How does a small protein hold on to a surface where oily side chains lie among arginines and exposed backbone? That is the problem posed by this site on a DUF3291 domain-containing protein from Pseudomonadota.

Here is the target: MPVLSVTRLHVRSWRHVPVVLLATLRSAHQARRAEGNLAVAVLGDVKNTFWARSAWQNEDAMRAYIWSGVHRRIMSNLSTWCDEAAVAHWEAEKPEIQSWEEAHHYLQRYGREPVIDPSKHGTLAHAPPPRVRGWAHLRLK

And here is our starting minibinder, 64 residues long: SEDEYIEYEFGENGELDAKNFKKLGIFALAVMKNNRPQYDPFKAAGYSFEKLVEIIRKFLKKDQ

A model of the two together, with the target as the first chain:
Amino acid sequence: MPVLSVTRLHVRSWRHVPVVLLATLRSAHQARRAEGNLAVAVLGDVKNTFWARSAWQNEDAMRAYIWSGVHRRIMSNLSTWCDEAAVAHWEAEKPEIQSWEEAHHYLQRYGREPVIDPSKHGTLAHAPPPRVRGWAHLRLK
Amino acid sequence: SEDEYIEYEFGENGELDAKNFKKLGIFALAVMKNNRPQYDPFKAAGYSFEKLVEIIRKFLKKDQ
Repeated sequence: MPVLSVTRLHVRSWRHVPVVLLATLRSAHQARRAEGNLAVAVLGDVKNTFWARSAWQNEDAMRAYIWSGVHRRIMSNLSTWCDEAAVAHWEAEKPEIQSWEEAHHYLQRYGREPVIDPSKHGTLAHAPPPRVRGWAHLRLK
Repeated sequence: SEDEYIEYEFGENGELDAKNFKKLGIFALAVMKNNRPQYDPFKAAGYSFEKLVEIIRKFLKKDQ
């Protein structure tokens, strides 16, 4: 059963944006190459926010990527760079997310908020929809 | 309705090529502009667009 994934991260300050940008590119590149990956795209949103969406042949493929060296290293630095995170994954027959507005909808419906900074926790329900501006959207596959 | 996006193609071995590194440079500039519109890396740090692309290339190839 195909699995879809949406992640939203809020970066603590603009000074971390360049390192999160590079980490996002590296992570997305590894996802594109990962066995069982069907799609991956990333968005640099306004207000220090980054989005990722991906599709996988099955949950095992997605989990193998999540625990890969590159993605695991990013997760170990997450609290240094970011203060909010929201993550959703779900099974779907058609492994397709057609827009960032749709990604936001799925995040609101299926999303969870890992606790990174307790003072920022609980913001998922009030998160604004993403704003795609210019060339800040990258579809790798 | 898909928004504007940059799509790039990897080589047979999943390697990035020069065309894709330029596209990643354009993406990086767009992200920085969206989050700090007054920031211009070409003025602030003396970077060229080619330097920015080279930074991205080295960063991505280092872990391949």

Every complex we discuss is modeled, and every binding outcome is predicted rather than measured.

## Round 1: Position 41

We begin in the binder's second helix with P41->K, replacing a proline that makes no lasting target contact. Seemingly, predicted affinity is higher than at the start. The lysine lies against target W14, as does binder P37, while binder R36 leaves it. Lysine's long, positively tipped chain plausibly suits the aromatic ring. We keep this change.

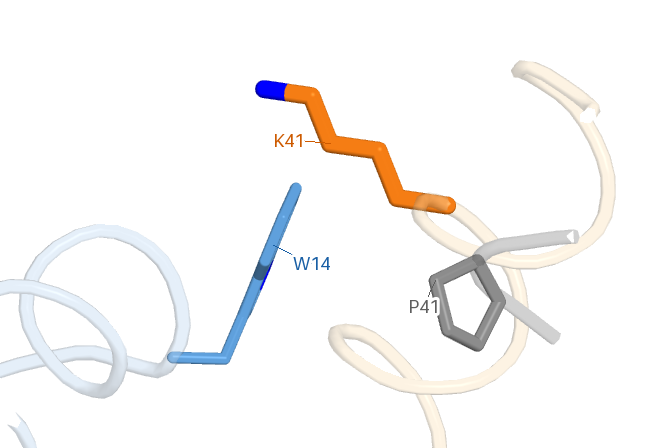
P41->K beside target W14, with the old binder laid onto the new pose, the old side chain gray, the new one orange and target residues blue. Only one of the repeated predictions is pictured each time, with dashes for its possible hydrogen bonds; the discussion ignores those that don't recur across predictions.

## Round 2: Position 4

E4->F replaces a glutamate in the binder's opening loop that only grazes target G134, W135 and H137. In this variant, the modeled interaction is preserved. The phenylalanine reaches target W135, apparently to little benefit, so E4 stays.

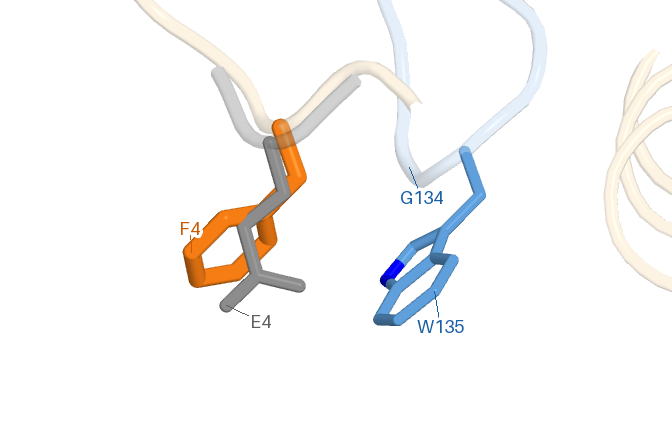
E4->F with target G134 and W135.

## Round 3: Position 8

Y8->L alters a loop residue that rests on target L138 and L140 and shares a backbone hydrogen bond with target R139. Predicted affinity improves greatly over the best design so far. Leucine keeps all those contacts, and binder E2 gains a salt bridge to target R53. A smaller, wholly nonpolar side chain may fit the two target leucines more snugly. We carry L8 forward.

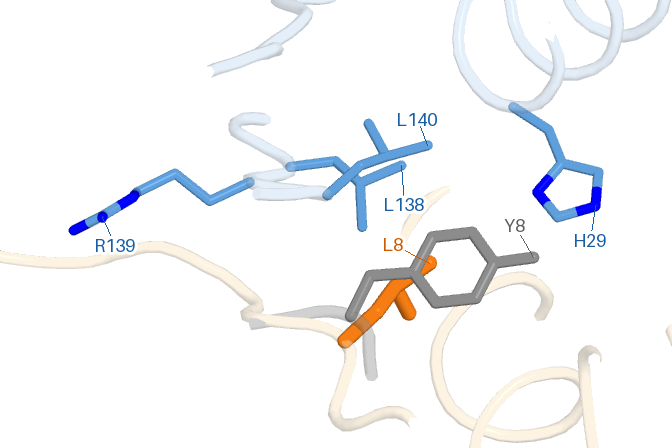
Y8->L with target H29, L138, R139 and L140.

## Round 4: Position 37

P37->E replaces the second-helix proline that leans on target W14. Computed affinity seems about the same. Glutamate also touches that tryptophan, suggesting the contact does not require proline. We leave the design alone.

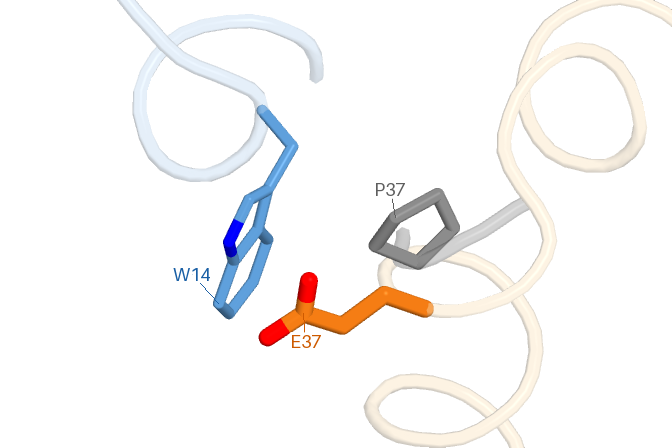
P37->E beside target W14.

## Round 5: Position 10

F10->S removes a loop ring lying against target H29 and R32. The predicted interaction is preserved. Serine only brushes R32, so the ring's packing probably contributes little. F10 remains.

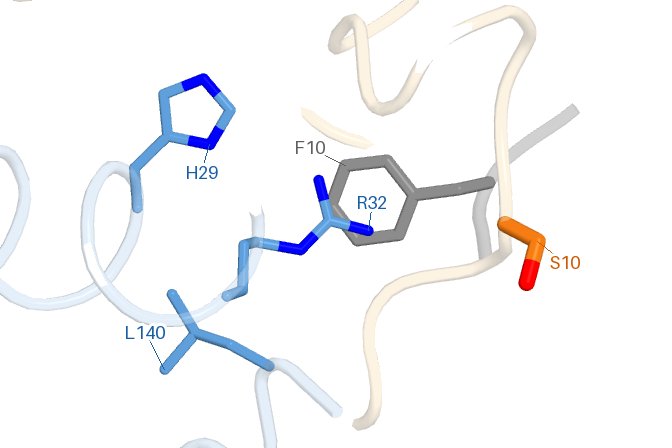
F10->S with target H29, R32 and L140.

## Round 6: Positions 27 and 55

Next comes F27->N/I55->R. Binder F27, in the first helix, sits among target L25, V42, A136, H137 and L138, while I55, in the third, has no stable partner. Predicted affinity falls far below the best design so far. Asparagine hydrogen-bonds to the backbone of target W135 and A136 but keeps only the L138 packing, and the arginine meets target L22. Lost nonpolar burial is a likely cause, though this pair cannot separate the changes. We keep neither.

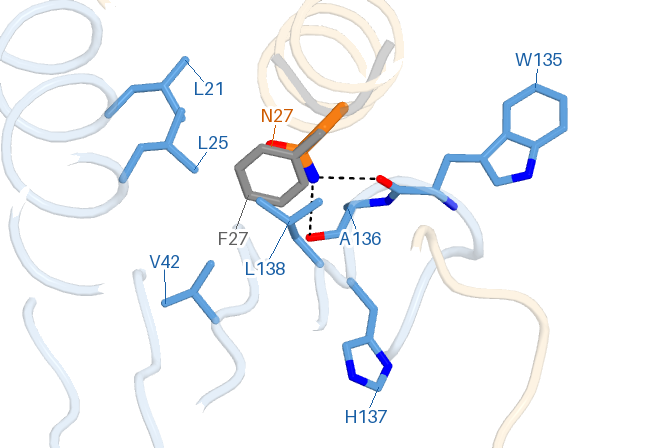
F27->N with target L21, L25, V42 and W135 through L138.

## Round 7: Positions 55 and 63

I55->R/D63->N pairs the same arginine with a change to the third-helix aspartate, which forms salt bridges with target R26 and R73. Seemingly, predicted affinity is unchanged. Asparagine stays against target R26 without either bridge, and binder R55 finds no regular partner. The bridges look dispensable, and suspicion for the previous loss moves toward F27->N. Neither change is retained.

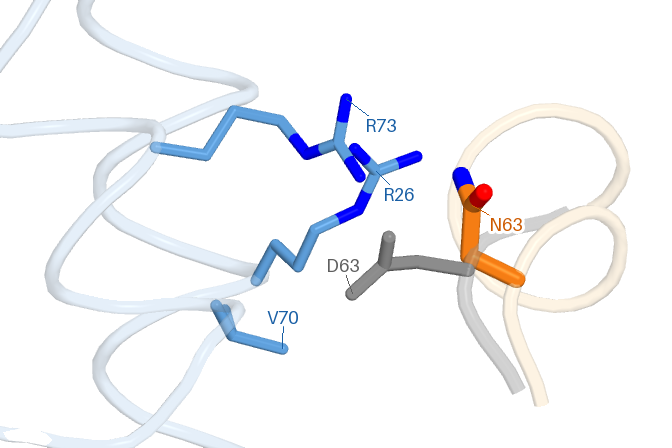
D63->N with target R26, V70 and R73.

## Round 8: Positions 8 and 14

L8->R/G14->Y alters the leucine on target L138 and L140, and a loop glycine whose backbone hydrogen-bonds to target R32. The modeled interaction is greatly weakened. Tyrosine keeps that bond and adds packing on target R32 and L140, but the arginine loses position 8's contacts, backbone bond included. Charge probably suits this oily spot poorly, although the tyrosine may share the blame. Both are dropped.

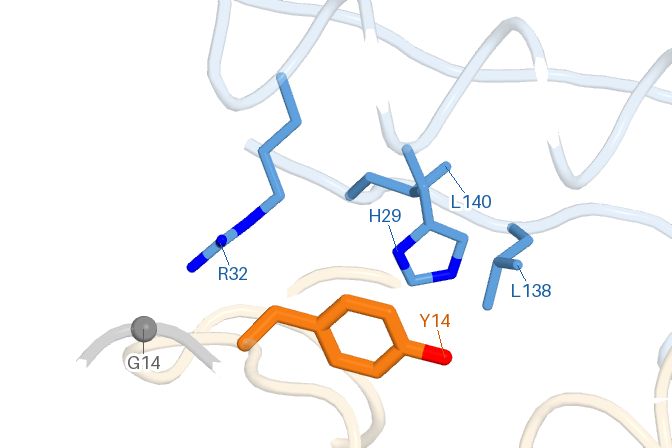
G14->Y with target H29, R32, L138 and L140, the old binder laid onto the new pose.

## Round 9: Position 26

I26->Y replaces a first-helix isoleucine resting on target W135. Predicted affinity is retained. Tyrosine rests on the same residue, and its ring seems to offer no advantage, so we do not adopt it.

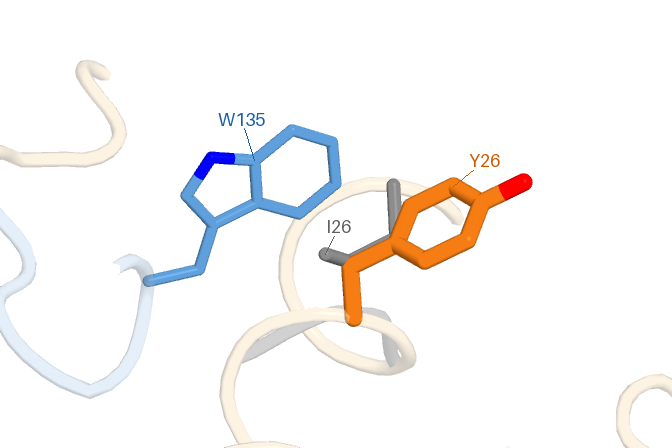
I26->Y beside target W135.

## Round 10: Position 1

S1->Q changes the binder's first residue, which just skims target Q98. Computed affinity appears much the same. Glutamine settles on no target residue, as we might expect of a loose chain end. S1 stays.

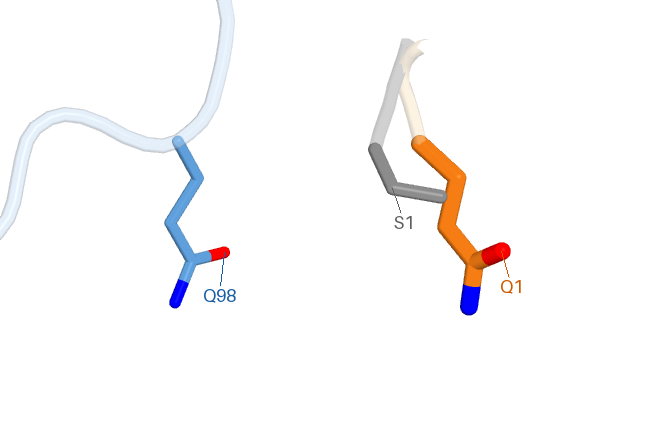
S1->Q near target Q98.

## Round 11: Position 63

D63->E lengthens the acid paired with target R26 and R73. The predicted interaction is preserved. Both salt bridges survive, and the extra reach apparently adds nothing. We stay with aspartate.

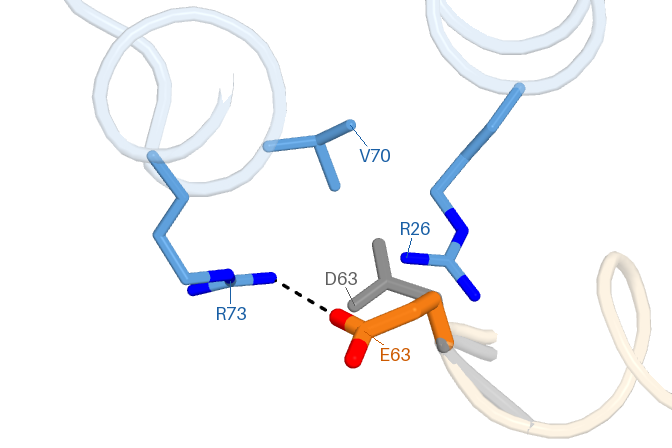
D63->E with target R26, V70 and R73.

## Round 12: Positions 8 and 34

L8->R/N34->M replaces the leucine on target L138 and L140, plus a first-helix asparagine that touches target V46 and R133 and hydrogen-bonds to the G44 backbone. Predicted affinity drops sharply. The binder cannot be placed reliably, so we have no new contacts to read. Two large losses now share L8->R, which implicates it without isolating it. We discard the pair.

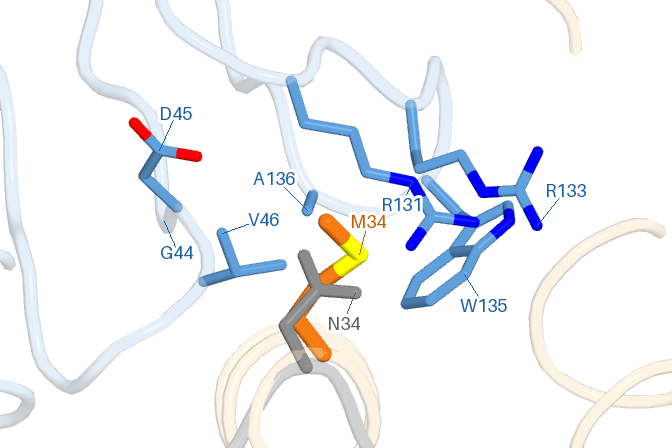
N34->M with target residues including G44, D45, V46 and R133.

## Round 13: Positions 26 and 59

In I26->R/F59->A, the isoleucine touches target W135, and the third-helix phenylalanine lies on target L22, A23 and R26, its backbone hydrogen-bonded to that arginine. Seemingly, predicted affinity is higher than that of the best design so far. The binder's new arginine stays on target W135, and alanine still reaches target L22 and R26. Binder M32 also meets target P18. A cation beside tryptophan may help, as may less bulk at position 59, but we cannot assign the credit. Both go forward.

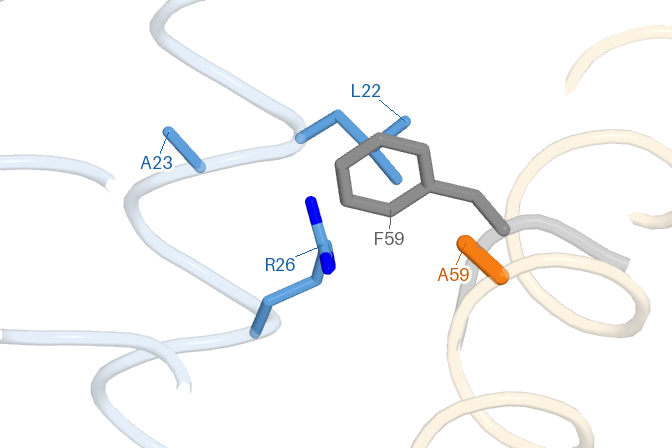
F59->A with target L22, A23 and R26.

## Round 14: Positions 27 and 60

F27->D/L60->F changes the ring nestled among target L25, V42 and L138, and a third-helix leucine on target R26 and H29. The computed interaction is severely weakened. No trustworthy arrangement emerges. Burying an acid among nonpolar groups is probably costly, though L60->F is not tested alone. We keep neither.

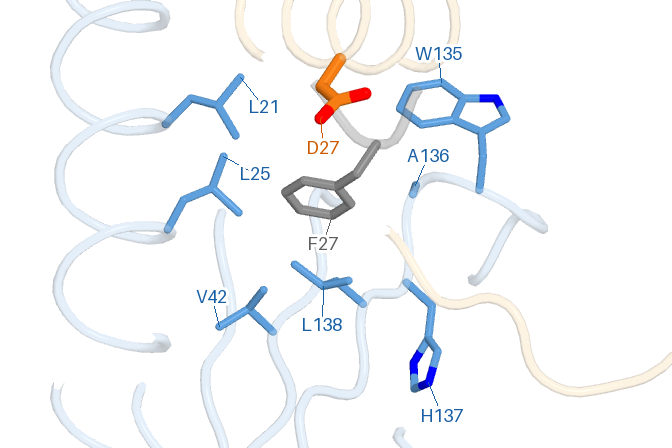
F27->D with target L21, L25, V42 and W135 through L138.

## Round 15: Positions 42 and 47

F42->L/Y47->M replaces two binder rings: F42, in the second helix, covers target W14, V17 and P18, and Y47, in the following loop, also touches P18. Predicted affinity diminishes. Neither replacement holds a contact, suggesting that one or both rings supply the shape needed to reach this target helix. The aromatics stay.

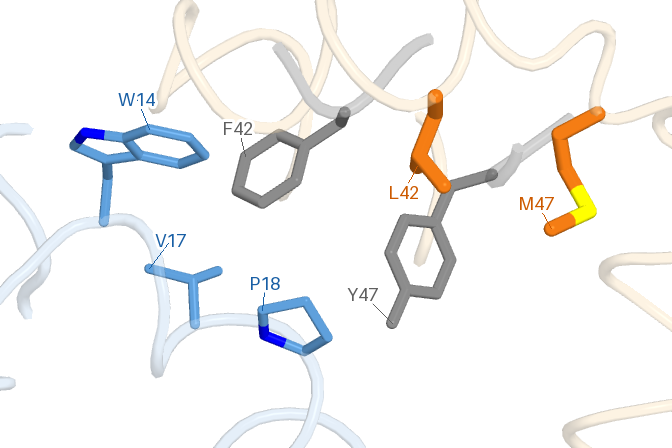
F42->L/Y47->M with target W14, V17 and P18.

## Round 16: Positions 7 and 27

E7->Q/F27->S alters a loop glutamate that grazes target R139, along with the ring in the target's L25, V42 and L138 pocket. Modeled affinity appears far lower. Neither new residue keeps a contact, the binder shifts, and its L8 leaves target L138. Serine is probably too small and polar for the pocket, though the effects are not separated. Both are set aside.

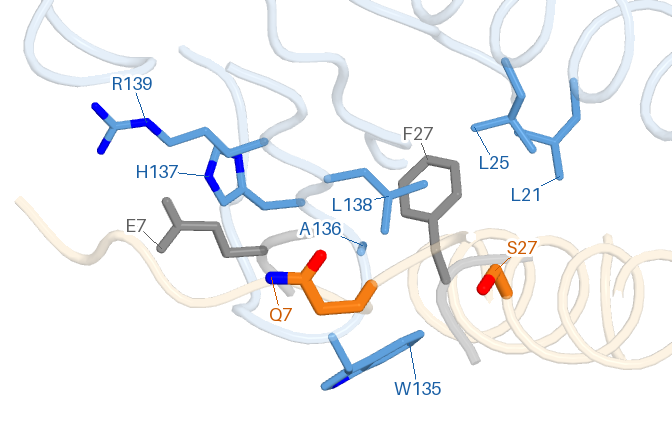
E7->Q/F27->S with target L21, L25 and W135 through R139.

## Round 17: Position 27

F27->Q changes that same pocket residue on its own. The predicted interaction is greatly weakened. Glutamine touches target A136 and L138 but loses L25, V42 and H137. Here the cost belongs to position 27, and a need for nonpolar bulk would fit all four replacements. F27 stays.

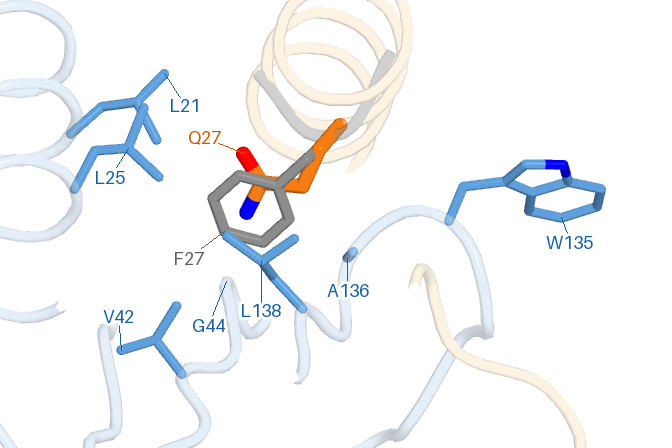
F27->Q with target residues including L25, V42, A136 and L138.

## What this target wants

The best design overall carries Y8->L/I26->R/P41->K/F59->A and is predicted to bind far better than the start.

Its sequence is: SEDEYIELEFGENGELDAKNFKKLGRFALAVMKNNRPQYDKFKAAGYSFEKLVEIIRKALKKDQ

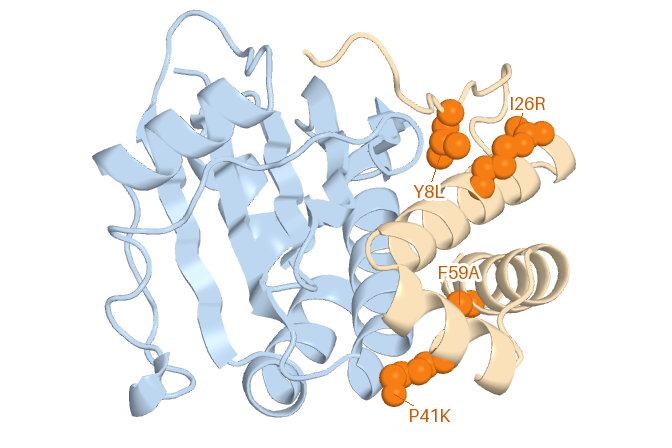
The final complex, with the target pale blue, the binder pale orange and side chains that differ from the start as orange spheres.

The predictions favor two nonpolar anchors on the binder: phenylalanine at 27, among target L25, V42 and L138, and leucine at 8, where the binder's backbone pairs with the target strand at R139. Around them, they favor lysine at 41 against target W14, and aromatics at 42 and 47, judged as a pair, near target P18. Arginine at binder position 26 and alanine at 59 are likewise favored together.

They argue against polar or charged residues at 27 and, less directly, arginine at 8. The changes tried at binder positions 1, 4, 10, 37 and 63 make little predicted difference, even when salt bridges disappear. On this surface, the fit of the anchors seems to matter most.